We begin with a 63-residue minibinder that lays two helices and two loops against TsaE, a tRNA threonylcarbamoyladenosine biosynthesis protein from a Deltaproteobacteria bacterium.

Here is the binder: RFKYTPENRPLVKKAADLAVEYLDKNGREGDATEEEVEKIREALDKGKTPEDLEKYMREAFGL

And here is the target: MLNTVQLELFGLEDTHRLGRLLGQSAQDGDVLALDGPLGAGKTSLTQGLAAGLGVPGRVLSPTFAMVMVHEGGRLPLVHADLYRVGDPSELDELGWDEHVAGGGVVAVEWAGRFPGALPKDHLALRLDGLGDSRDVVLESTGPRGARWATAVLNGWRAGE

Modelled complex:
Amino acid sequence: MLNTVQLELFGLEDTHRLGRLLGQSAQDGDVLALDGPLGAGKTSLTQGLAAGLGVPGRVLSPTFAMVMVHEGGRLPLVHADLYRVGDPSELDELGWDEHVAGGGVVAVEWAGRFPGALPKDHLALRLDGLGDSRDVVLESTGPRGARWATAVLNGWRAGE
Amino acid sequence: RFKYTPENRPLVKKAADLAVEYLDKNGREGDATEEEVEKIREALDKGKTPEDLEKYMREAFGL
Repeated sequence: MLNTVQLELFGLEDTHRLGRLLGQSAQDGDVLALDGPLGAGKTSLTQGLAAGLGVPGRVLSPTFAMVMVHEGGRLPLVHADLYRVGDPSELDELGWDEHVAGGGVVAVEWAGRFPGALPKDHLALRLDGLGDSRDVVLESTGPRGARWATAVLNGWRAGE
Repeated sequence: RFKYTPENRPLVKKAADLAVEYLDKNGREGDATEEEVEKIREALDKGKTPEDLEKYMREAFGL
């Protein structure tokens, strides 16, 4: 059963806060599917996630390389952007299955381009909106995603 | 065309670090633009050693 939750972000600070909660609550093997139009805040959210994991330094979108692995935090962060992937065979060339299964936390931008590339049990997050606000839809597709979404929502509602 | 592999991860990290240096030096918040991404990819395509990559990145971004 899919669990769907909606919330609203007001400004960049809220985007970073949601990301931080994701990173603080992430467990080894968690996969986040990030979707939304260009400029919706996917990379800003991932920067928050990296900060919540304690990854040192600034995190850029991995668009130029498709995959980046960030170390130094509580767990490794595999940050991927599938925008420039042409077809599923390119995922094989990237070592995609090894990155997704290899431990740590996986954050995938433009994940909707290849829905079969993700584990069935993940947390999906869609950002949408204009101006200073964004609508967020969180969908969990299994127990890991549901646990992660619940932990994030508990922190969000508590004002953390 | 540049391809990420486990073997070239250190070069990819170096390119990312240099891109961050450029963005920080110029007071830029947010991410690299599409044009900047293409410059990074060209530098990675040409620069097969850390020294060459640094050279091409610094030329492309005026560092």

Every structure and binding outcome we discuss is computed, and none is measured.

The binder's V12, A16, V37, I40, R41 and L44 gather around target F64, while its V20 and L23 cover target R58 and L60. Salt bridges join binder K3 to target E93, D24 to target R58, and E34 and E38 to target R84. From here on, residues are the binder's unless I say "target". Each variant is built on the best design so far, which I call the reference.

Y4W/V20F leaves the predicted hold on the target looser. In the reference, Y4 rests against target A65, V67 and H99, and V20 against target R58 and L60. Both replacements add bulk, but the variant cannot be placed reliably, so we cannot blame either one.

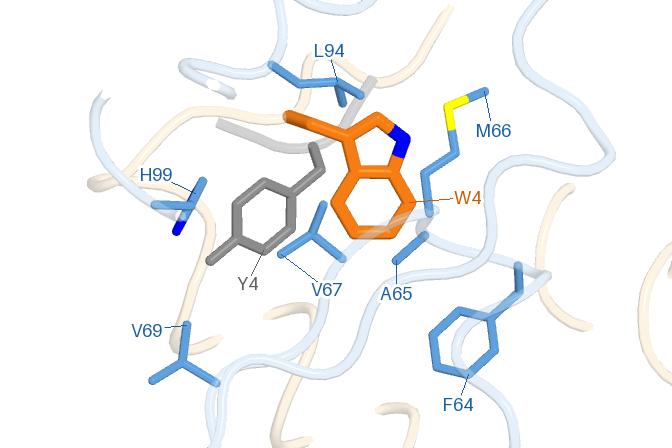
Y4W, overlaid on the reference pose near target A65, V67 and H99, with the old side chain gray, the new one orange and target residues blue. Here and below, any dashes link polar atoms that lie close in one sampled model; the text goes by what most predictions agree on, which may be fewer bonds.

Following V20F/E29D/R41L, the binder is expected to bind less tightly. R41 donates a hydrogen bond to the backbone of target F64, which a leucine side chain cannot do. With two other replacements and an uncertain pose, though, the cause stays open.

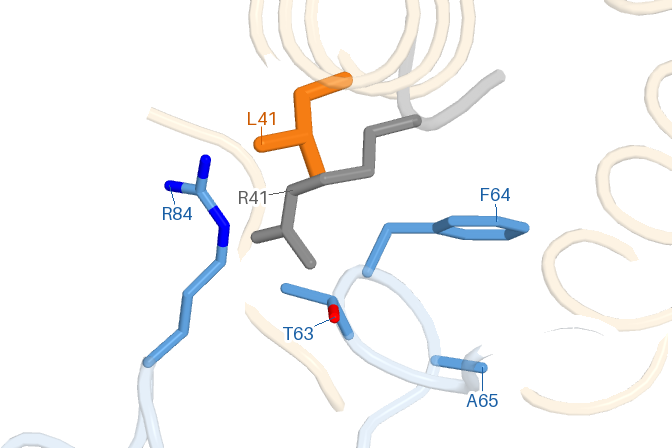
R41L beside target T63, F64 and R84.

Once R9E/V20I is made, the modelled interaction is about the same, and we keep the reference. Isoleucine meets target R58 and L60 as valine does, while E9 only grazes target V69, where R9 sits snugly. Either both replacements are tolerated or their effects cancel.

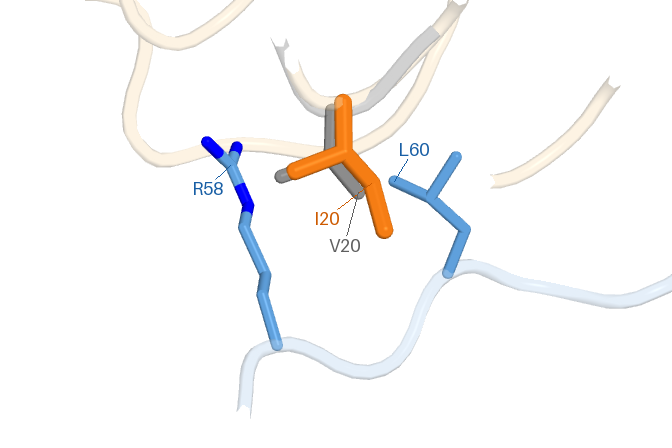
V20I beside target R58 and L60.

A19D/V20L loosens the computed hold. A19 lies at the edge of target L60, so aspartate may bring a charge against a greasy side chain. That is an inference, since the variant has no dependable structure.

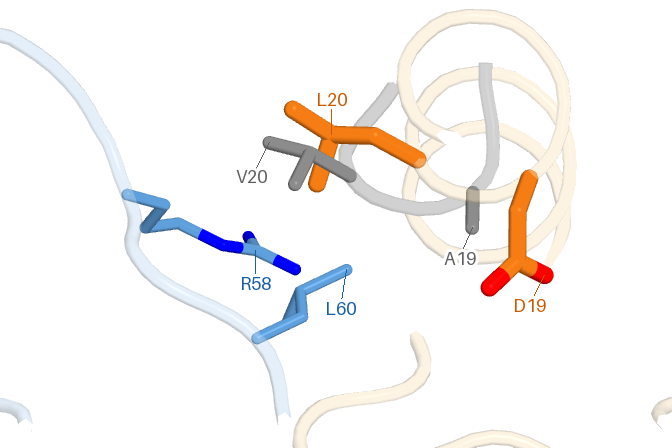
V20L and A19D near target R58 and L60.

After E29D/A32L, the binder is predicted to bind more tightly, and this becomes our reference. E29 hardly reaches target R58, whereas D29 hydrogen-bonds to it through its own backbone. A32 has no steady partner, but L32 lies against target L60 and F64. Covering those hydrophobic side chains plausibly helps, though either replacement could be responsible.

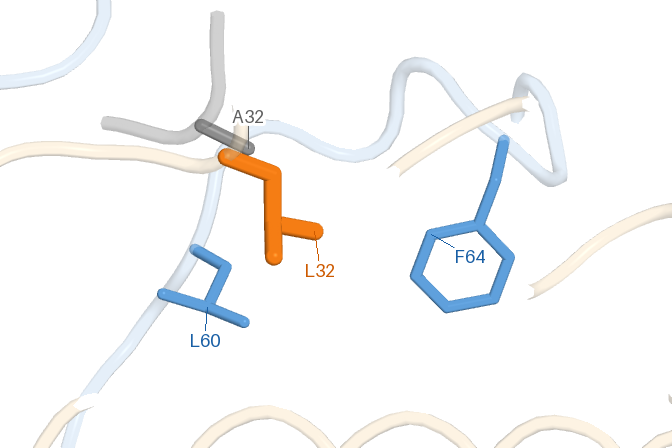
A32L beside target L60 and F64.

With L32V/R41V, the modelled interaction is undermined. Valine may be too short to span target L60 and F64 as L32 does, and it lacks R41's hydrogen-bonding group. Where the new side chains settle is unclear.

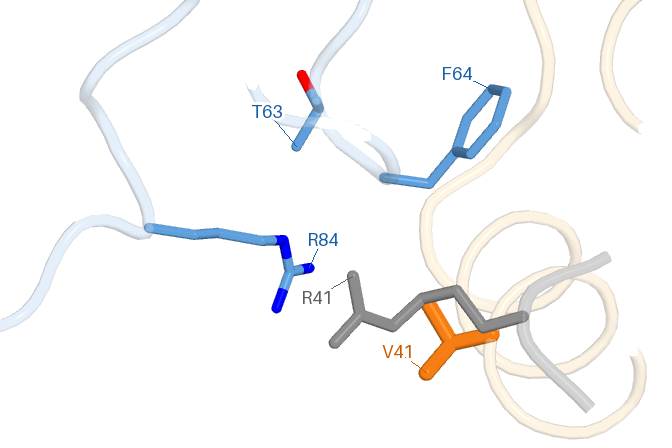
R41V near target T63, F64 and R84.

Y4D/V37Y leaves the predicted hold far looser, with no trustworthy pose. Y4D swaps a ring lying on target A65, V67, L94 and H99 for a small charged group. V37Y puts a large ring where valine fits against target T63 and F64. Lost packing, crowding or both could explain it.

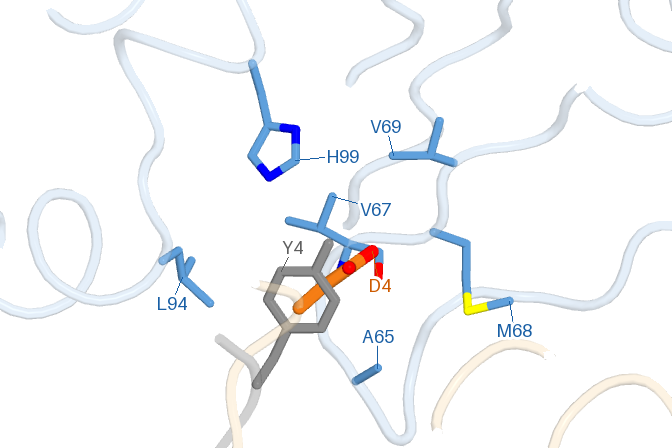
Y4D, overlaid on the reference pose, among target A65, V67, L94 and H99.

Following F2L/R9V, we expect weaker binding. F2 only brushes target F64 and A65, but in this reference R9 leans on target V69 and pairs with target E71. Valine cannot form that salt bridge, a possible cost, although the new contacts are unresolved.

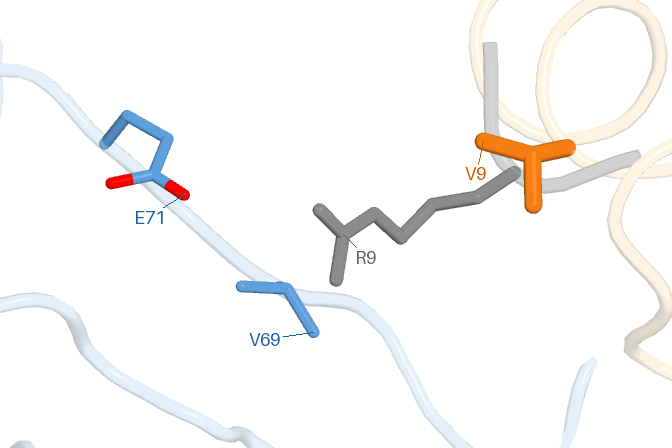
R9V beside target V69 and E71.

Once V12W/V20W/R28Q is made, the computed interaction weakens. V12 nestles among target F64, A65 and M68, where tryptophan may not fit. R28 bonds to target R58 through its backbone, which glutamine could also do. Without a reliable pose, we cannot separate these effects from that of W20.

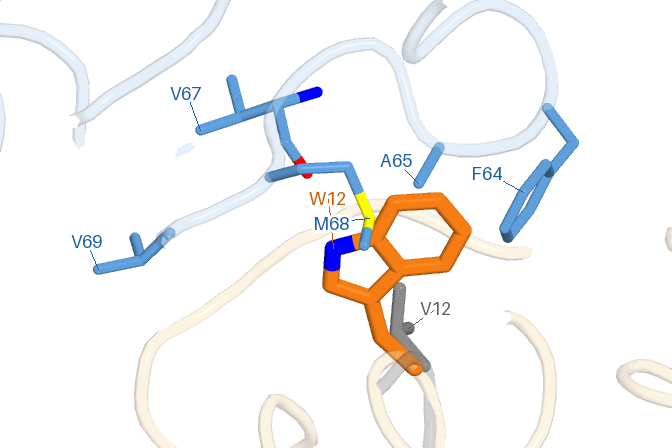
V12W, overlaid on the reference pose, near target F64, A65 and M68.

R1G/A15I/V20F tightens the predicted hold, and all three replacements carry forward. Position 1 has no steady contact either way. I15 presses on target F64, which alanine scarcely reaches, and F20 covers target V59 as well as R58 and L60.

The pose also shifts. F2 gains target F64, A16 gains target L60, Y4 trades target L94 for V69, and L23 leaves target R58 and L60. Fuller hydrophobic packing is a likely explanation. Notice that we have seen V20F in two losing variants, so the accompanying replacements matter.

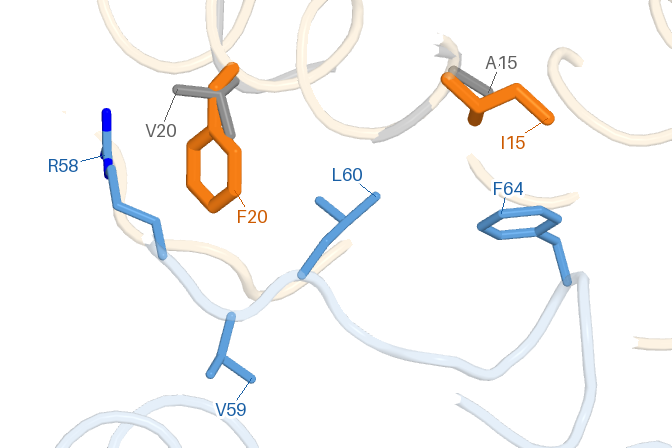
V20F and A15I near target R58, V59, L60 and F64, with the old binder laid onto the new pose.

Following K3M, the binder is predicted to bind far more tightly, giving us a new reference. Lysine forms a salt bridge with target E93 and touches target L94. Methionine gives up the charge pair, lies against both residues and also reaches target M66. This single replacement earns the credit, and it suggests that nonpolar contact is worth more here than the salt bridge.

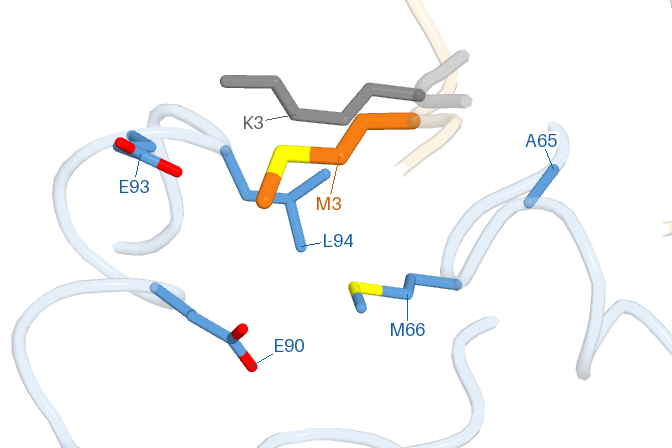
K3M among target M66, E93 and L94.

With F20W/L32F, the modelled interaction is badly undermined. W20 keeps target R58 and L60 but loses target V59, while F32 meets target L60 and S61 as leucine does. Elsewhere, F2 leaves target F64, A16 leaves target L60, and R9 loses its hydrogen bond to the backbone of target V69. The larger rings may be nudging the binder out of place.

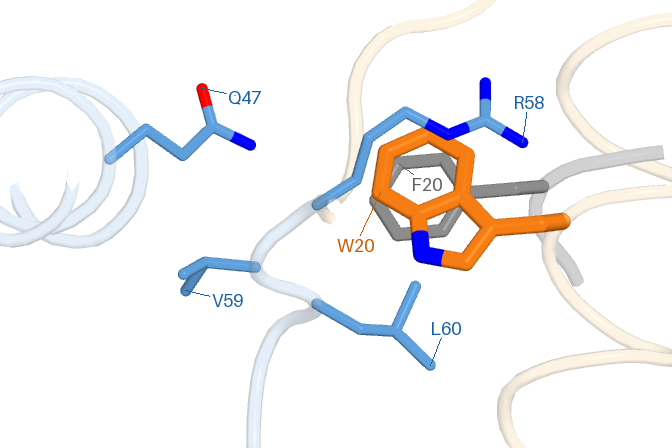
F20W near target Q47, R58, V59 and L60.

G30W leaves the computed hold much looser. Glycine makes a backbone-to-backbone hydrogen bond with target S61, whereas tryptophan lies against target Q47. V12 gains target F64, but D29 and D31 lose their bonds to target S44, and L32 leaves target S61. This loop seems to need glycine's small size or flexibility.

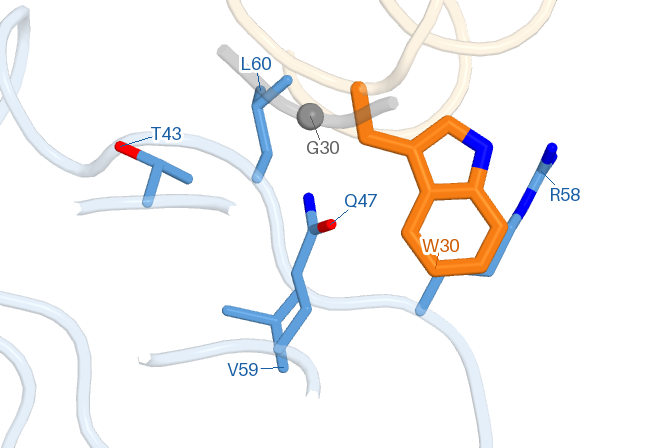
G30W near target T43, Q47 and R58.

After V12M/F20E, binding is expected to be far weaker. M12 lengthens a side chain already touching target M68, and E20 replaces the ring over target R58, V59 and L60 with a charge. Losing that cover may outweigh any attraction to the arginine, but no firm pose confirms this.

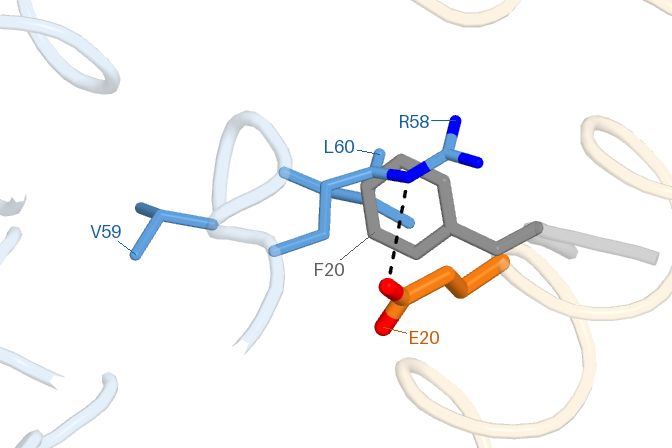
F20E beside target R58, V59 and L60.

Once D31S/R41L is made, the predicted interaction is strengthened, and we adopt both replacements. S31 keeps the hydrogen bond to target S44 and drops aspartate's bonds to target T43. L41 loses the bond to the backbone of target F64 but still contacts target F64 and R84, and it removes a positive charge next to that arginine.

Meanwhile, F2's backbone bonds to target R84, E38 loses its salt bridge there, and V12 gains target A65. Relief of repulsion may contribute, though R41L is not isolated here and also appears in an earlier loss.

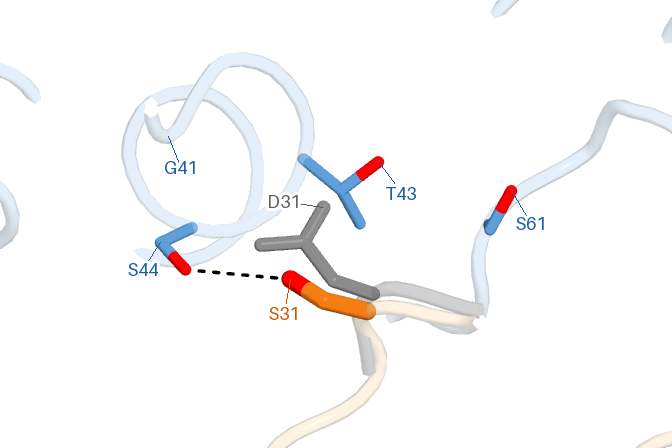
D31S near target T43, S44 and S61.

L32F alone makes the modelled hold far looser. The ring keeps target L60 but loses target S61, while A16 parts from target L60 and S31 from target S44. Phenylalanine probably distorts the loop. It could also account for the F20W/L32F result, so we should be cautious about blaming W20.

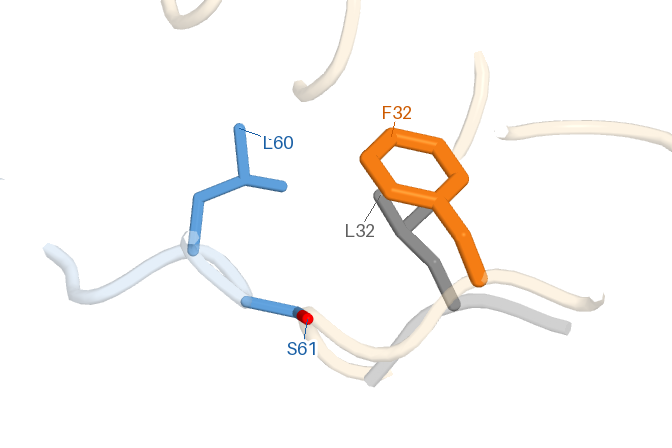
L32F beside target L60 and S61.

Following F20V/L41R, which restores two starting residues, the binder is predicted to bind far less tightly. Its placement is uncertain, but it plausibly loses the ring's reach to target V59 and again brings like charges together at target R84.

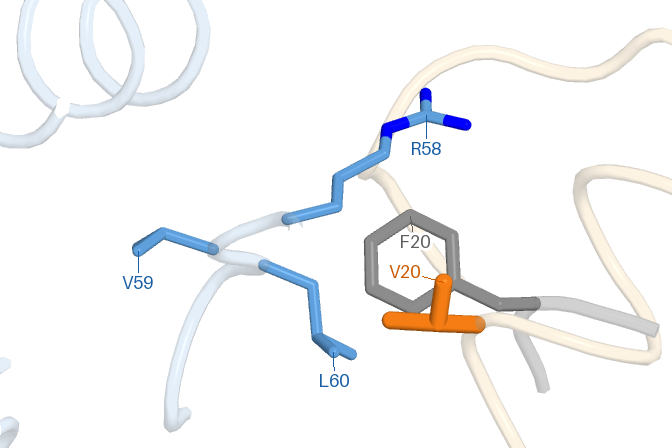
F20V beside target R58, V59 and L60.

With A16V/L41Q, the computed interaction is weakened. V16 adds target M68 to alanine's contact with target L60. Q41 retains leucine's partners and bonds to the backbone of target F64, while V12 loses target A65. These contacts do not readily explain the decline.

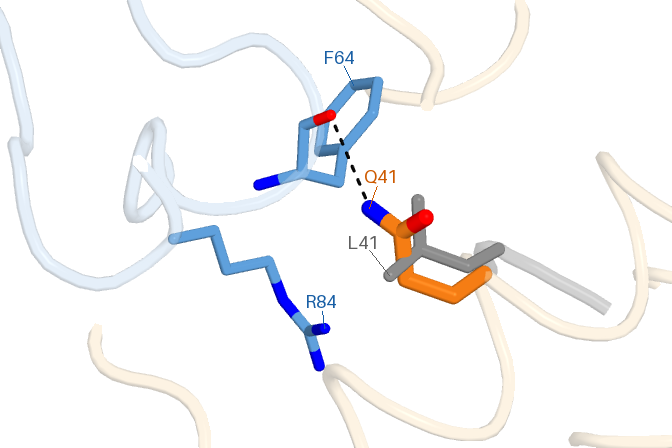
L41Q beside target F64 and R84.

Our best design therefore carries R1G/K3M/A15I/V20F/E29D/D31S/A32L/R41L. It is predicted to bind far better than the start, and its interface is modelled with confidence.

Here is its sequence: GFMYTPENRPLVKKIADLAFEYLDKNGRDGSLTEEEVEKILEALDKGKTPEDLEKYMREAFGL

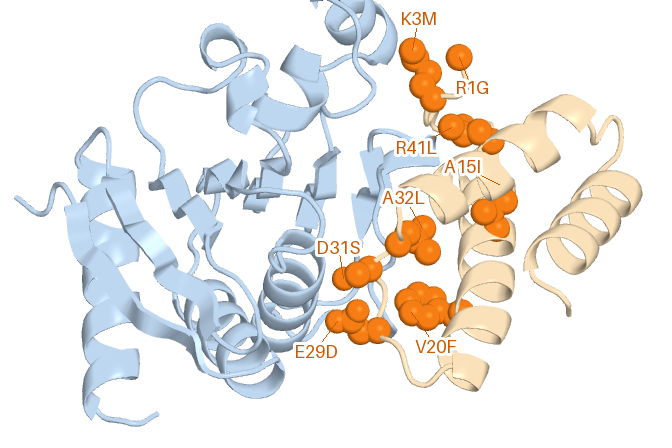
The whole final complex, with the target pale blue, the binder pale orange and side chains that differ from the start as orange spheres.

So what does this target want? The predictions favor hydrophobic cover around target F64, supplied by F2, I15, V37, I40, L41 and L44, and around target L60, supplied by A16, A19, F20 and L32. They favor methionine at position 3, against target M66, E93 and L94, which is our clearest single gain. They also favor glycine over tryptophan at 30 and leucine over phenylalanine at 32, in a loop where D29 and S31 bond to target S44. The best design retains the Y4 ring on target V67 and H99, along with salt bridges from R9 to target E71 and from D24 to target R58.

Above all, the predictions argue against those bulky rings at 30 and 32. More tentatively, because these replacements come in combinations, they disfavor acidic side chains at 4, 19 and 20, large ones at 12 and 37, and a positive charge at 41 beside target R84.